# Mutating an antibody Fv against an archaeal TATA-box-binding protein

The target is an archaeal TATA-box-binding protein, with the sequence: MVEDDDIEIQNVVASATFNQRLPLDRIAIYLENTEYEPEQFPGLVYRLENPKAAALLFGSGKVVCTGTKSPEQAKEATHKIIDELREADVEIDTKPDVTVQNIVASSQLEGTLNQKQ

The starting Fv has these heavy and light chains: VH: QVQLQQSGTELMRPGASVKISCKAFGYTFTYYFMNWMKQRPGQGLDWIGYINPDSGGTTNNRKFKGKATLTVDRSSSTAYMELSSLTSEDSAVYYCARADPEDMYLKYWGQGTLVTVSA VL: DIVLTQSPTYLAVSLGQRATISCRASESISDFFGSDLHWYQQKPGQPPKLLIYRVSDLASGIPARFSGSGSRTDFTLTINPVETDDVATYYCQQASISLSTFGSGTKLEIK

The site is a face of the target's β-strands and neighbouring loops, where hydrophobic Val13, Phe41, Val45, Phe58 and Val64 lie among polar Asn11, Glu35, Arg47 and Lys62. All three heavy CDRs and light CDR-L3 reach it. All structures and binding effects described here are computed, not measured.

Residues are numbered sequentially along each chain, and binder residues are marked heavy or light. Each round mutates the incumbent, the best design so far.

## 1. Heavy Tyr32His/Asp54Tyr

Were the binder to take on heavy Tyr32His/Asp54Tyr, the predicted result would be a large loss of binding. In the incumbent, heavy Tyr32 in CDR-H1 rests on target Phe41 and hydrogen-bonds to the backbone of target Gln40, while heavy Asp54 in CDR-H2 forms a salt bridge with target Arg47. The variant has no reliable pose, and either mutation could be responsible.

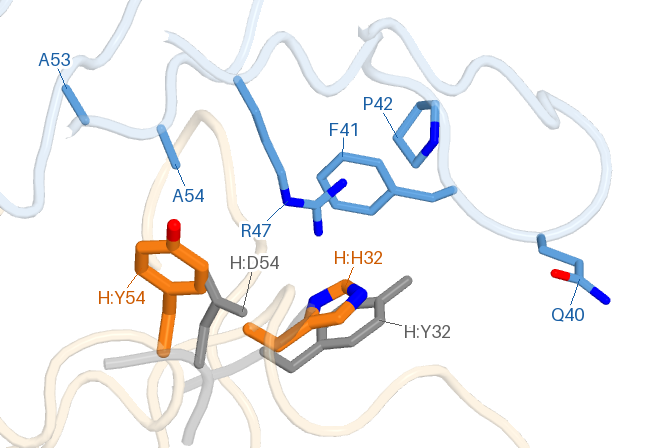
Heavy Tyr32His/Asp54Tyr near target Gln40, Phe41 and Arg47, with old side chains gray, new ones orange and target residues blue. Only one of the repeated predictions is pictured each time, with dashes for its possible hydrogen bonds; the text counts only contacts that most of the models share.

## 2. Light Phe33Thr/Gly34Trp

Against the target, the light Phe33Thr/Gly34Trp form is predicted to perform on a par with the incumbent. In CDR-L1, threonine packs against target Gln101, which phenylalanine only grazed, and tryptophan reaches target Ser15, Lys62 and Val64, where glycine made no lasting contact. The pose moves, and the added packing brings no net gain, so the incumbent stays.

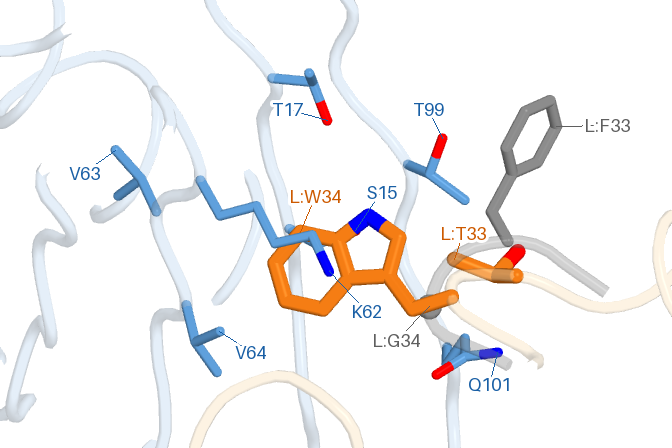
Light Phe33Thr/Gly34Trp beside target Ser15, Lys62, Val64 and Gln101.

## 3. Heavy Phe33Leu with light Ser98Ala

The computed affinity of the heavy Phe33Leu, light Ser98Ala variant comes out behind the incumbent's. Leucine gives up the ring's faint contact with target Thr66, while alanine in CDR-L3 settles against target Asn102. The binder shifts, gaining contacts with target Pro42 and Thr17 but parting heavy Tyr31 from target Val45. The two mutations cannot be judged separately.

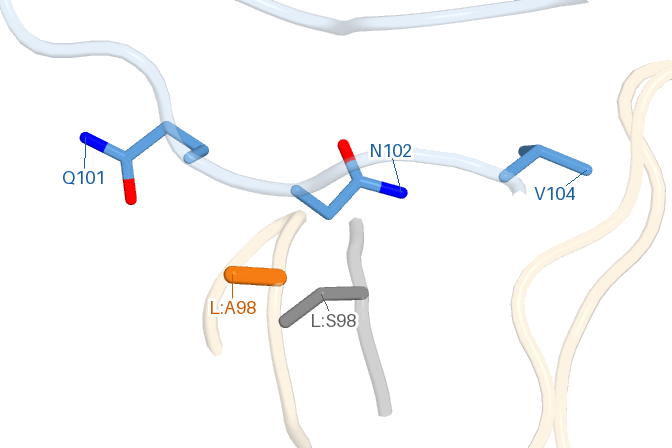
Light Ser98Ala beside target Gln101, Asn102 and Val104.

## 4. Heavy Tyr32Met/Gly57Tyr

With heavy Tyr32Met/Gly57Tyr, the expected result is a large loss of binding. No dependable pose emerges. Methionine lacks the ring and hydroxyl that engaged target Phe41 and Gln40, and tyrosine may crowd the spot where the CDR-H2 glycine skimmed target Gln10 and Asn11.

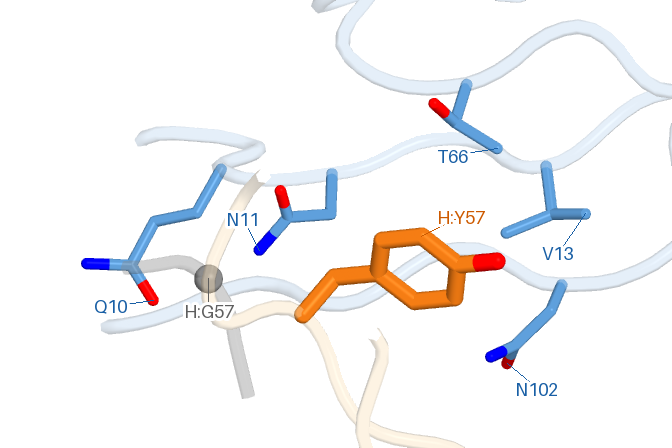
Heavy Gly57Tyr near target Gln10 and Asn11.

## 5. Heavy Tyr31Asp with light Ser98Ile

The form carrying heavy Tyr31Asp and light Ser98Ile is predicted to perform far worse than the incumbent. Heavy Tyr31 hydrogen-bonds to target Glu35 and covers target Phe41 and Val45, so aspartate would remove packing and bring like charges together. Isoleucine also adds bulk near target Asn102 and Val104. Without a trustworthy pose, both explanations remain conjecture.

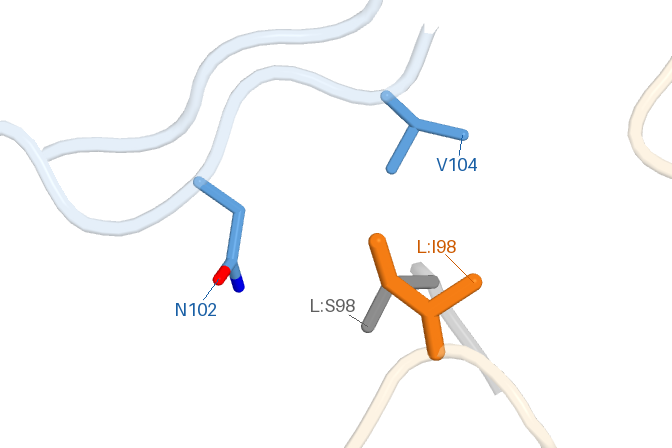
Light Ser98Ile laid onto the incumbent's pose, beside target Asn102 and Val104.

## 6. Heavy Phe33Ser

The modelled affinity of heavy Phe33Ser falls far behind the incumbent's. The phenylalanine only brushes target Thr66, yet serine alone leaves the binder without a convincing pose. So faint a contact hardly explains the loss; the ring may fill space or support the surrounding loops.

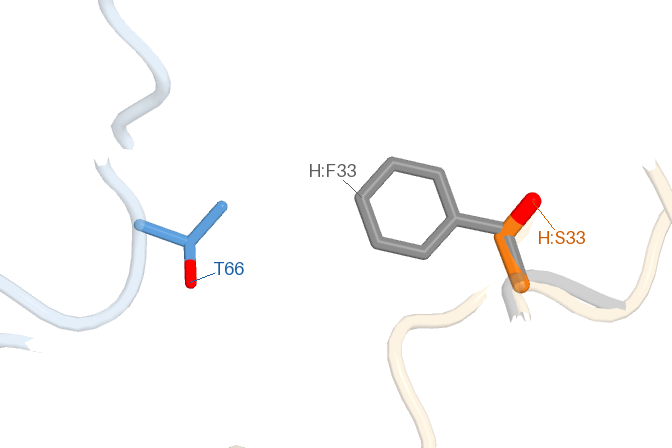
Heavy Phe33Ser laid onto the incumbent's pose, beside target Thr66.

## 7. Heavy Asn52Asp

Were the binder to adopt heavy Asn52Asp, predicted binding would be essentially unchanged. Both side chains make only glancing contact with target Thr66. This CDR-H2 position seems to tolerate a negative charge without profiting from it, and the mutation is not kept.

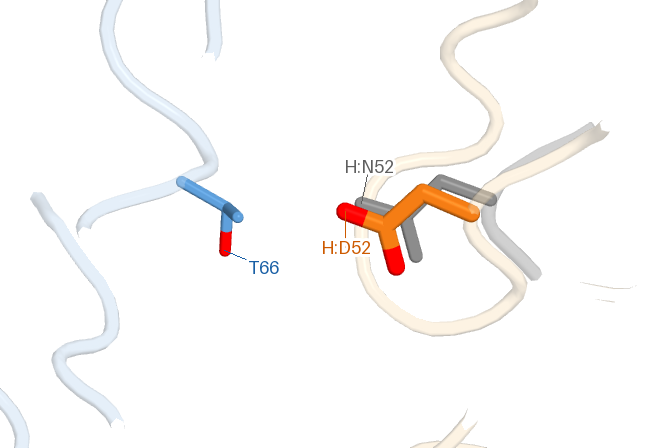
Heavy Asn52Asp beside target Thr66.

## 8. Heavy Tyr50Thr

Against the target, heavy Tyr50Thr is expected to perform worse than the incumbent. The CDR-H2 tyrosine grazes target Asn11 and Val13, whereas the shorter threonine holds no contact. New packing of light Phe32 on target Thr17 and Thr99 does not compensate, suggesting that the large ring matters despite its marginal contacts.

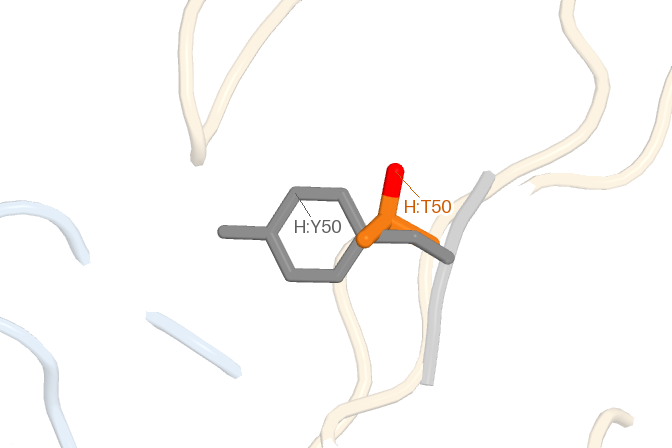
Heavy Tyr50Thr, with the old binder laid onto the new pose and no target residue close enough to draw.

## 9. Heavy Tyr32Phe/Asp103Ser

The predicted affinity of heavy Tyr32Phe/Asp103Ser trails the incumbent's. Phenylalanine keeps the packing on target Phe41 but cannot hydrogen-bond to target Gln40, and serine in CDR-H3 loses a faint contact with target Lys62. As the pose shifts, other contacts form, but heavy Tyr31 releases target Glu35 and Val45. The missing hydroxyl is a plausible cause, though not an isolated one.

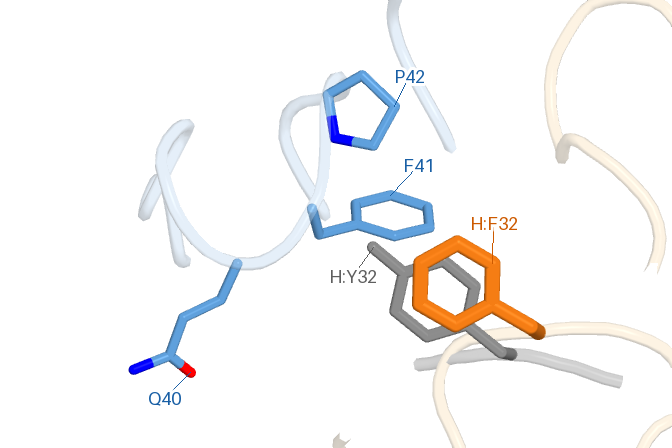
Heavy Tyr32Phe beside target Gln40, Phe41 and Pro42.

## 10. Heavy Tyr32Asp

Introducing heavy Tyr32Asp would bring a large predicted loss of binding. No credible pose remains, and this time the position is tested alone. A short, charged side chain is presumably a poor substitute for a ring lying against the nonpolar target Phe41.

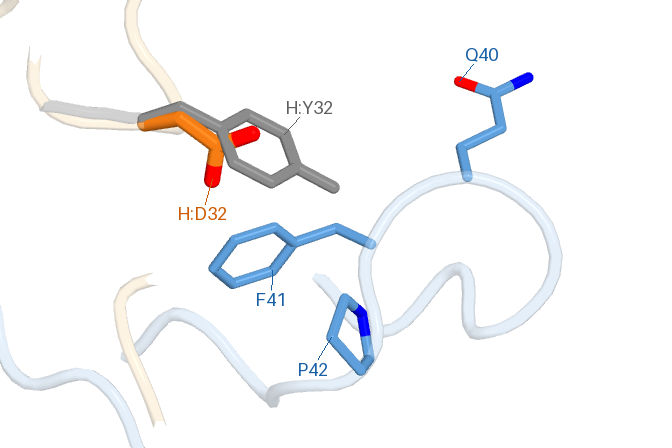
Heavy Tyr32Asp laid onto the incumbent's pose, beside target Gln40, Phe41 and Pro42.

## 11. Heavy Asp103Asn/Lys107Leu

The heavy Asp103Asn/Lys107Leu form is computed to perform about as well as the incumbent. Asparagine skims target Lys62 as aspartate did, and heavy position 107 stays clear of the target. These CDR-H3 charges appear dispensable, at least when removed together, and the incumbent stands.

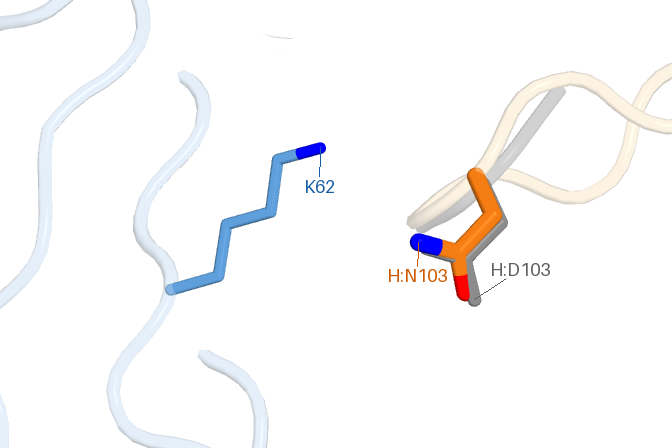
Heavy Asp103Asn beside target Lys62.

## 12. Heavy Thr30Lys with light Ile97Tyr

The predicted affinity of the heavy Thr30Lys, light Ile97Tyr variant comes out ahead of the incumbent's. Tyrosine in CDR-L3 retains isoleucine's packing on target Val13 and Val64. Nearby, light Ser98 gains target Ile103, while light Phe33 packs on target Thr99 and hydrogen-bonds through its backbone to target Gln101.

The CDR-H1 lysine replaces an unengaged threonine and lies near the like-charged target Arg47. The light-chain contacts thus seem the likelier source of the gain, although neither mutation is tested alone. Both carry forward.

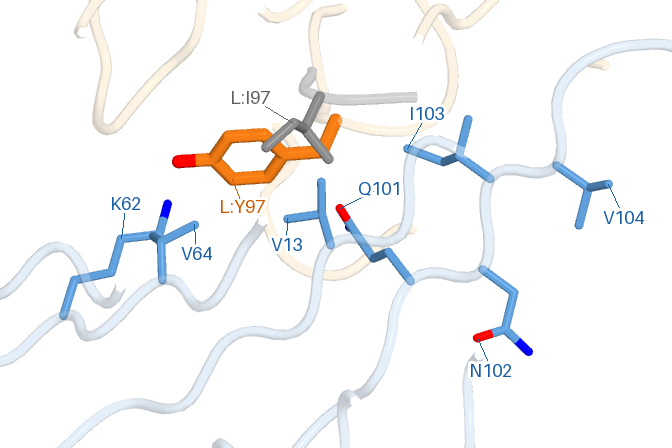
Light Ile97Tyr among target Val13, Lys62, Val64 and Ile103.

## 13. Heavy Tyr31Phe/Glu102Ser

Were the new incumbent to take on heavy Tyr31Phe/Glu102Ser, little change in binding would be expected. Phenylalanine still covers target Phe41 and Val45 but loses target Glu35. Serine in CDR-H3 keeps target Phe58 and a backbone hydrogen bond to target Lys62, but loses the bond to target Ser60.

In the shifted pose, heavy Tyr32 also loses its bond to target Gln40, while heavy Thr59 engages target Asn102 and Val104. Gains and losses may cancel, and neither mutation is retained.

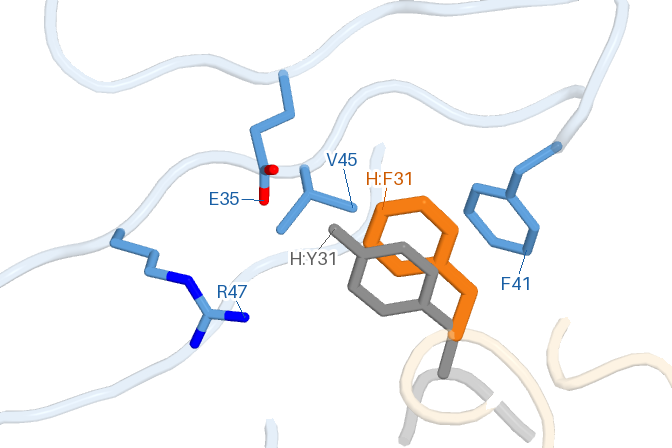
Heavy Tyr31Phe beside target Glu35, Phe41 and Val45.

## 14. Heavy Tyr32Val/Gly57Thr

Against the target, heavy Tyr32Val/Gly57Thr is modelled as performing worse than the incumbent. Valine still meets target Phe41 but cannot bond to target Gln40. Threonine packs on target Ile9 and Asn11 and hydrogen-bonds to the latter. The pose moves, however, costing heavy Glu102 its backbone bond to target Lys62, along with some light-chain packing. The result fits a preference for tyrosine at heavy 32 without isolating it.

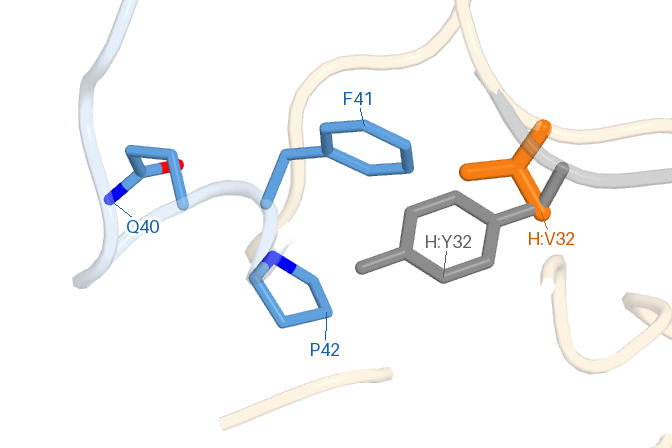
Heavy Tyr32Val beside target Gln40, Phe41 and Pro42.

## 15. Heavy Phe33Trp with light Asp31Ser

The computed affinity of the heavy Phe33Trp, light Asp31Ser variant exceeds the incumbent's. Tryptophan packs on target Val13 and Thr66, where phenylalanine scarcely reached the latter. Heavy Lys30 gains a salt bridge with target Glu35, and heavy Tyr50 and Asn52 engage target Asn11 as heavy Thr59 releases it.

Light position 31 in CDR-L1 makes no lasting contact in either form. The larger ring is therefore the probable cause, consistent with the losses in the leucine and serine variants, though it is not tested alone. Both mutations are kept.

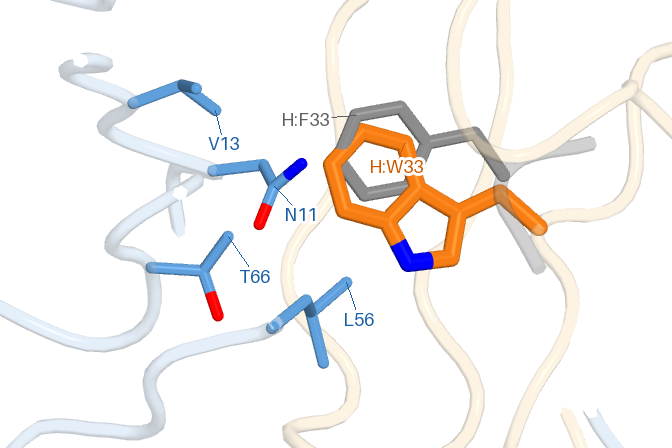
Heavy Phe33Trp among target Asn11, Val13, Leu56 and Thr66.

## 16. Heavy Tyr31Lys

With heavy Tyr31Lys, the predicted result is a loss of binding. Lysine forms a salt bridge with target Glu35 and still touches target Phe41, but gives up target Gln40 and Val45. The pose shifts and heavy Lys30 loses its own bridge to target Glu35. One ion pair apparently just replaces another, at the expense of aromatic packing.

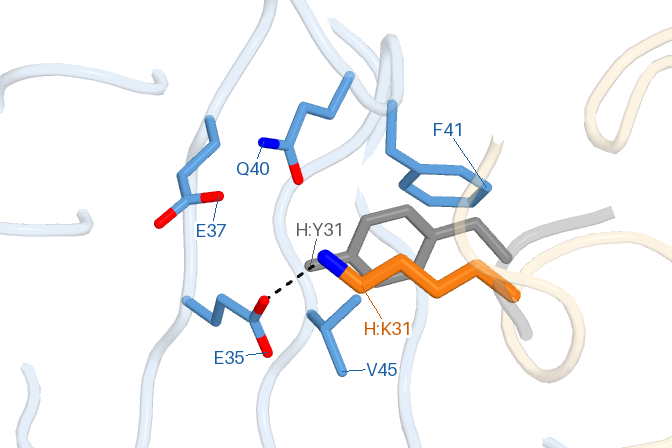
Heavy Tyr31Lys beside target Glu35, Gln40, Phe41 and Val45.

## 17. Heavy Ser55Met

Against the target, heavy Ser55Met is predicted to perform better than the incumbent. The CDR-H2 serine only brushed target Asn11, whereas methionine packs on target Ala54 and Gly67, small residues that plausibly leave room for a flexible, nonpolar chain.

The binder resettles. Heavy Thr58 trades a hydrogen bond to target Ile9 for a backbone pairing with target Gln10, heavy Thr59 takes over from heavy Asn52 in bonding to target Asn11, and heavy Pro101 gains target Leu56. The mutation is kept.

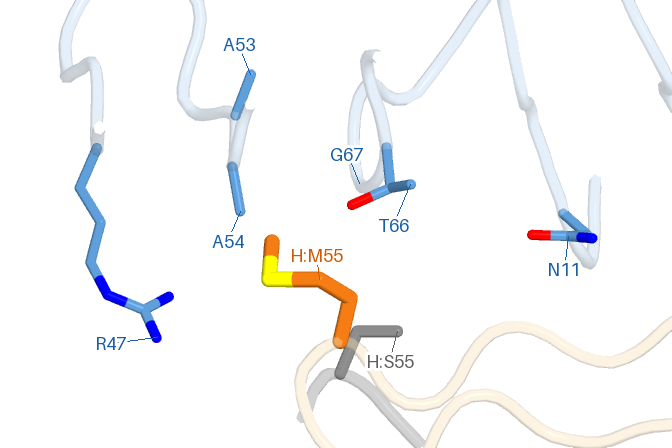
Heavy Ser55Met near target Asn11, Ala54 and Gly67.

## The resulting design and what the target asks of a binder

The best design carries heavy Thr30Lys/Phe33Trp/Ser55Met and light Asp31Ser/Ile97Tyr. It is predicted to bind far better than the starting Fv, with a confidently modelled interface.

Its sequence is: VH: QVQLQQSGTELMRPGASVKISCKAFGYTFKYYWMNWMKQRPGQGLDWIGYINPDMGGTTNNRKFKGKATLTVDRSSSTAYMELSSLTSEDSAVYYCARADPEDMYLKYWGQGTLVTVSA VL: DIVLTQSPTYLAVSLGQRATISCRASESISSFFGSDLHWYQQKPGQPPKLLIYRVSDLASGIPARFSGSGSRTDFTLTINPVETDDVATYYCQQASYSLSTFGSGTKLEIK

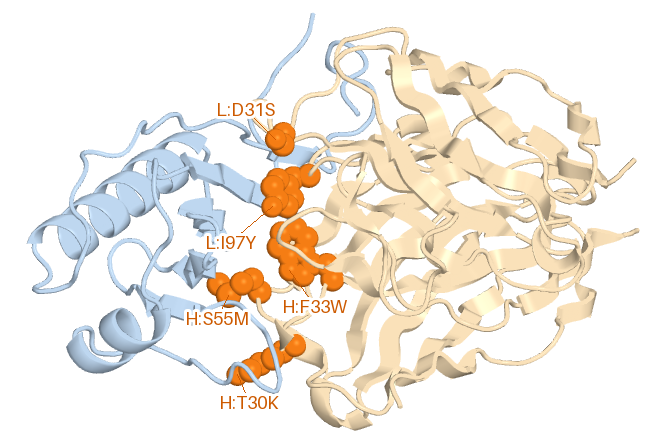
The final complex, with the target pale blue, the binder pale orange and side chains that differ from the start as orange spheres.

The predictions favor aromatic side chains across CDR-H1: a ring at heavy 31 over target Phe41 and Val45, tyrosine at heavy 32 against target Phe41, and tryptophan at heavy 33 over target Val13 and Thr66. They also favor tyrosine at heavy 50 beside target Asn11 and methionine at heavy 55 on target Ala54 and Gly67. Tyrosine at light 97, introduced only as part of a pair, covers target Val13 and Val64 and hydrogen-bonds to target Lys62.

Salt bridges from heavy Lys30 to target Glu35 and from heavy Asp54 to target Arg47 accompany this packing, as do hydrogen bonds from heavy Thr58 and Thr59 to target Gln10 and Asn11. Heavy Pro101 and Glu102 rest on target Phe41, Leu56 and Phe58. The separate worth of these contacts is untested.

The predictions disfavor charged replacements at heavy 31 and 32 and smaller side chains at heavy 33 and 50, even where the original ring seems hardly to touch the target. They favor adding nonpolar contact while keeping those positions aromatic.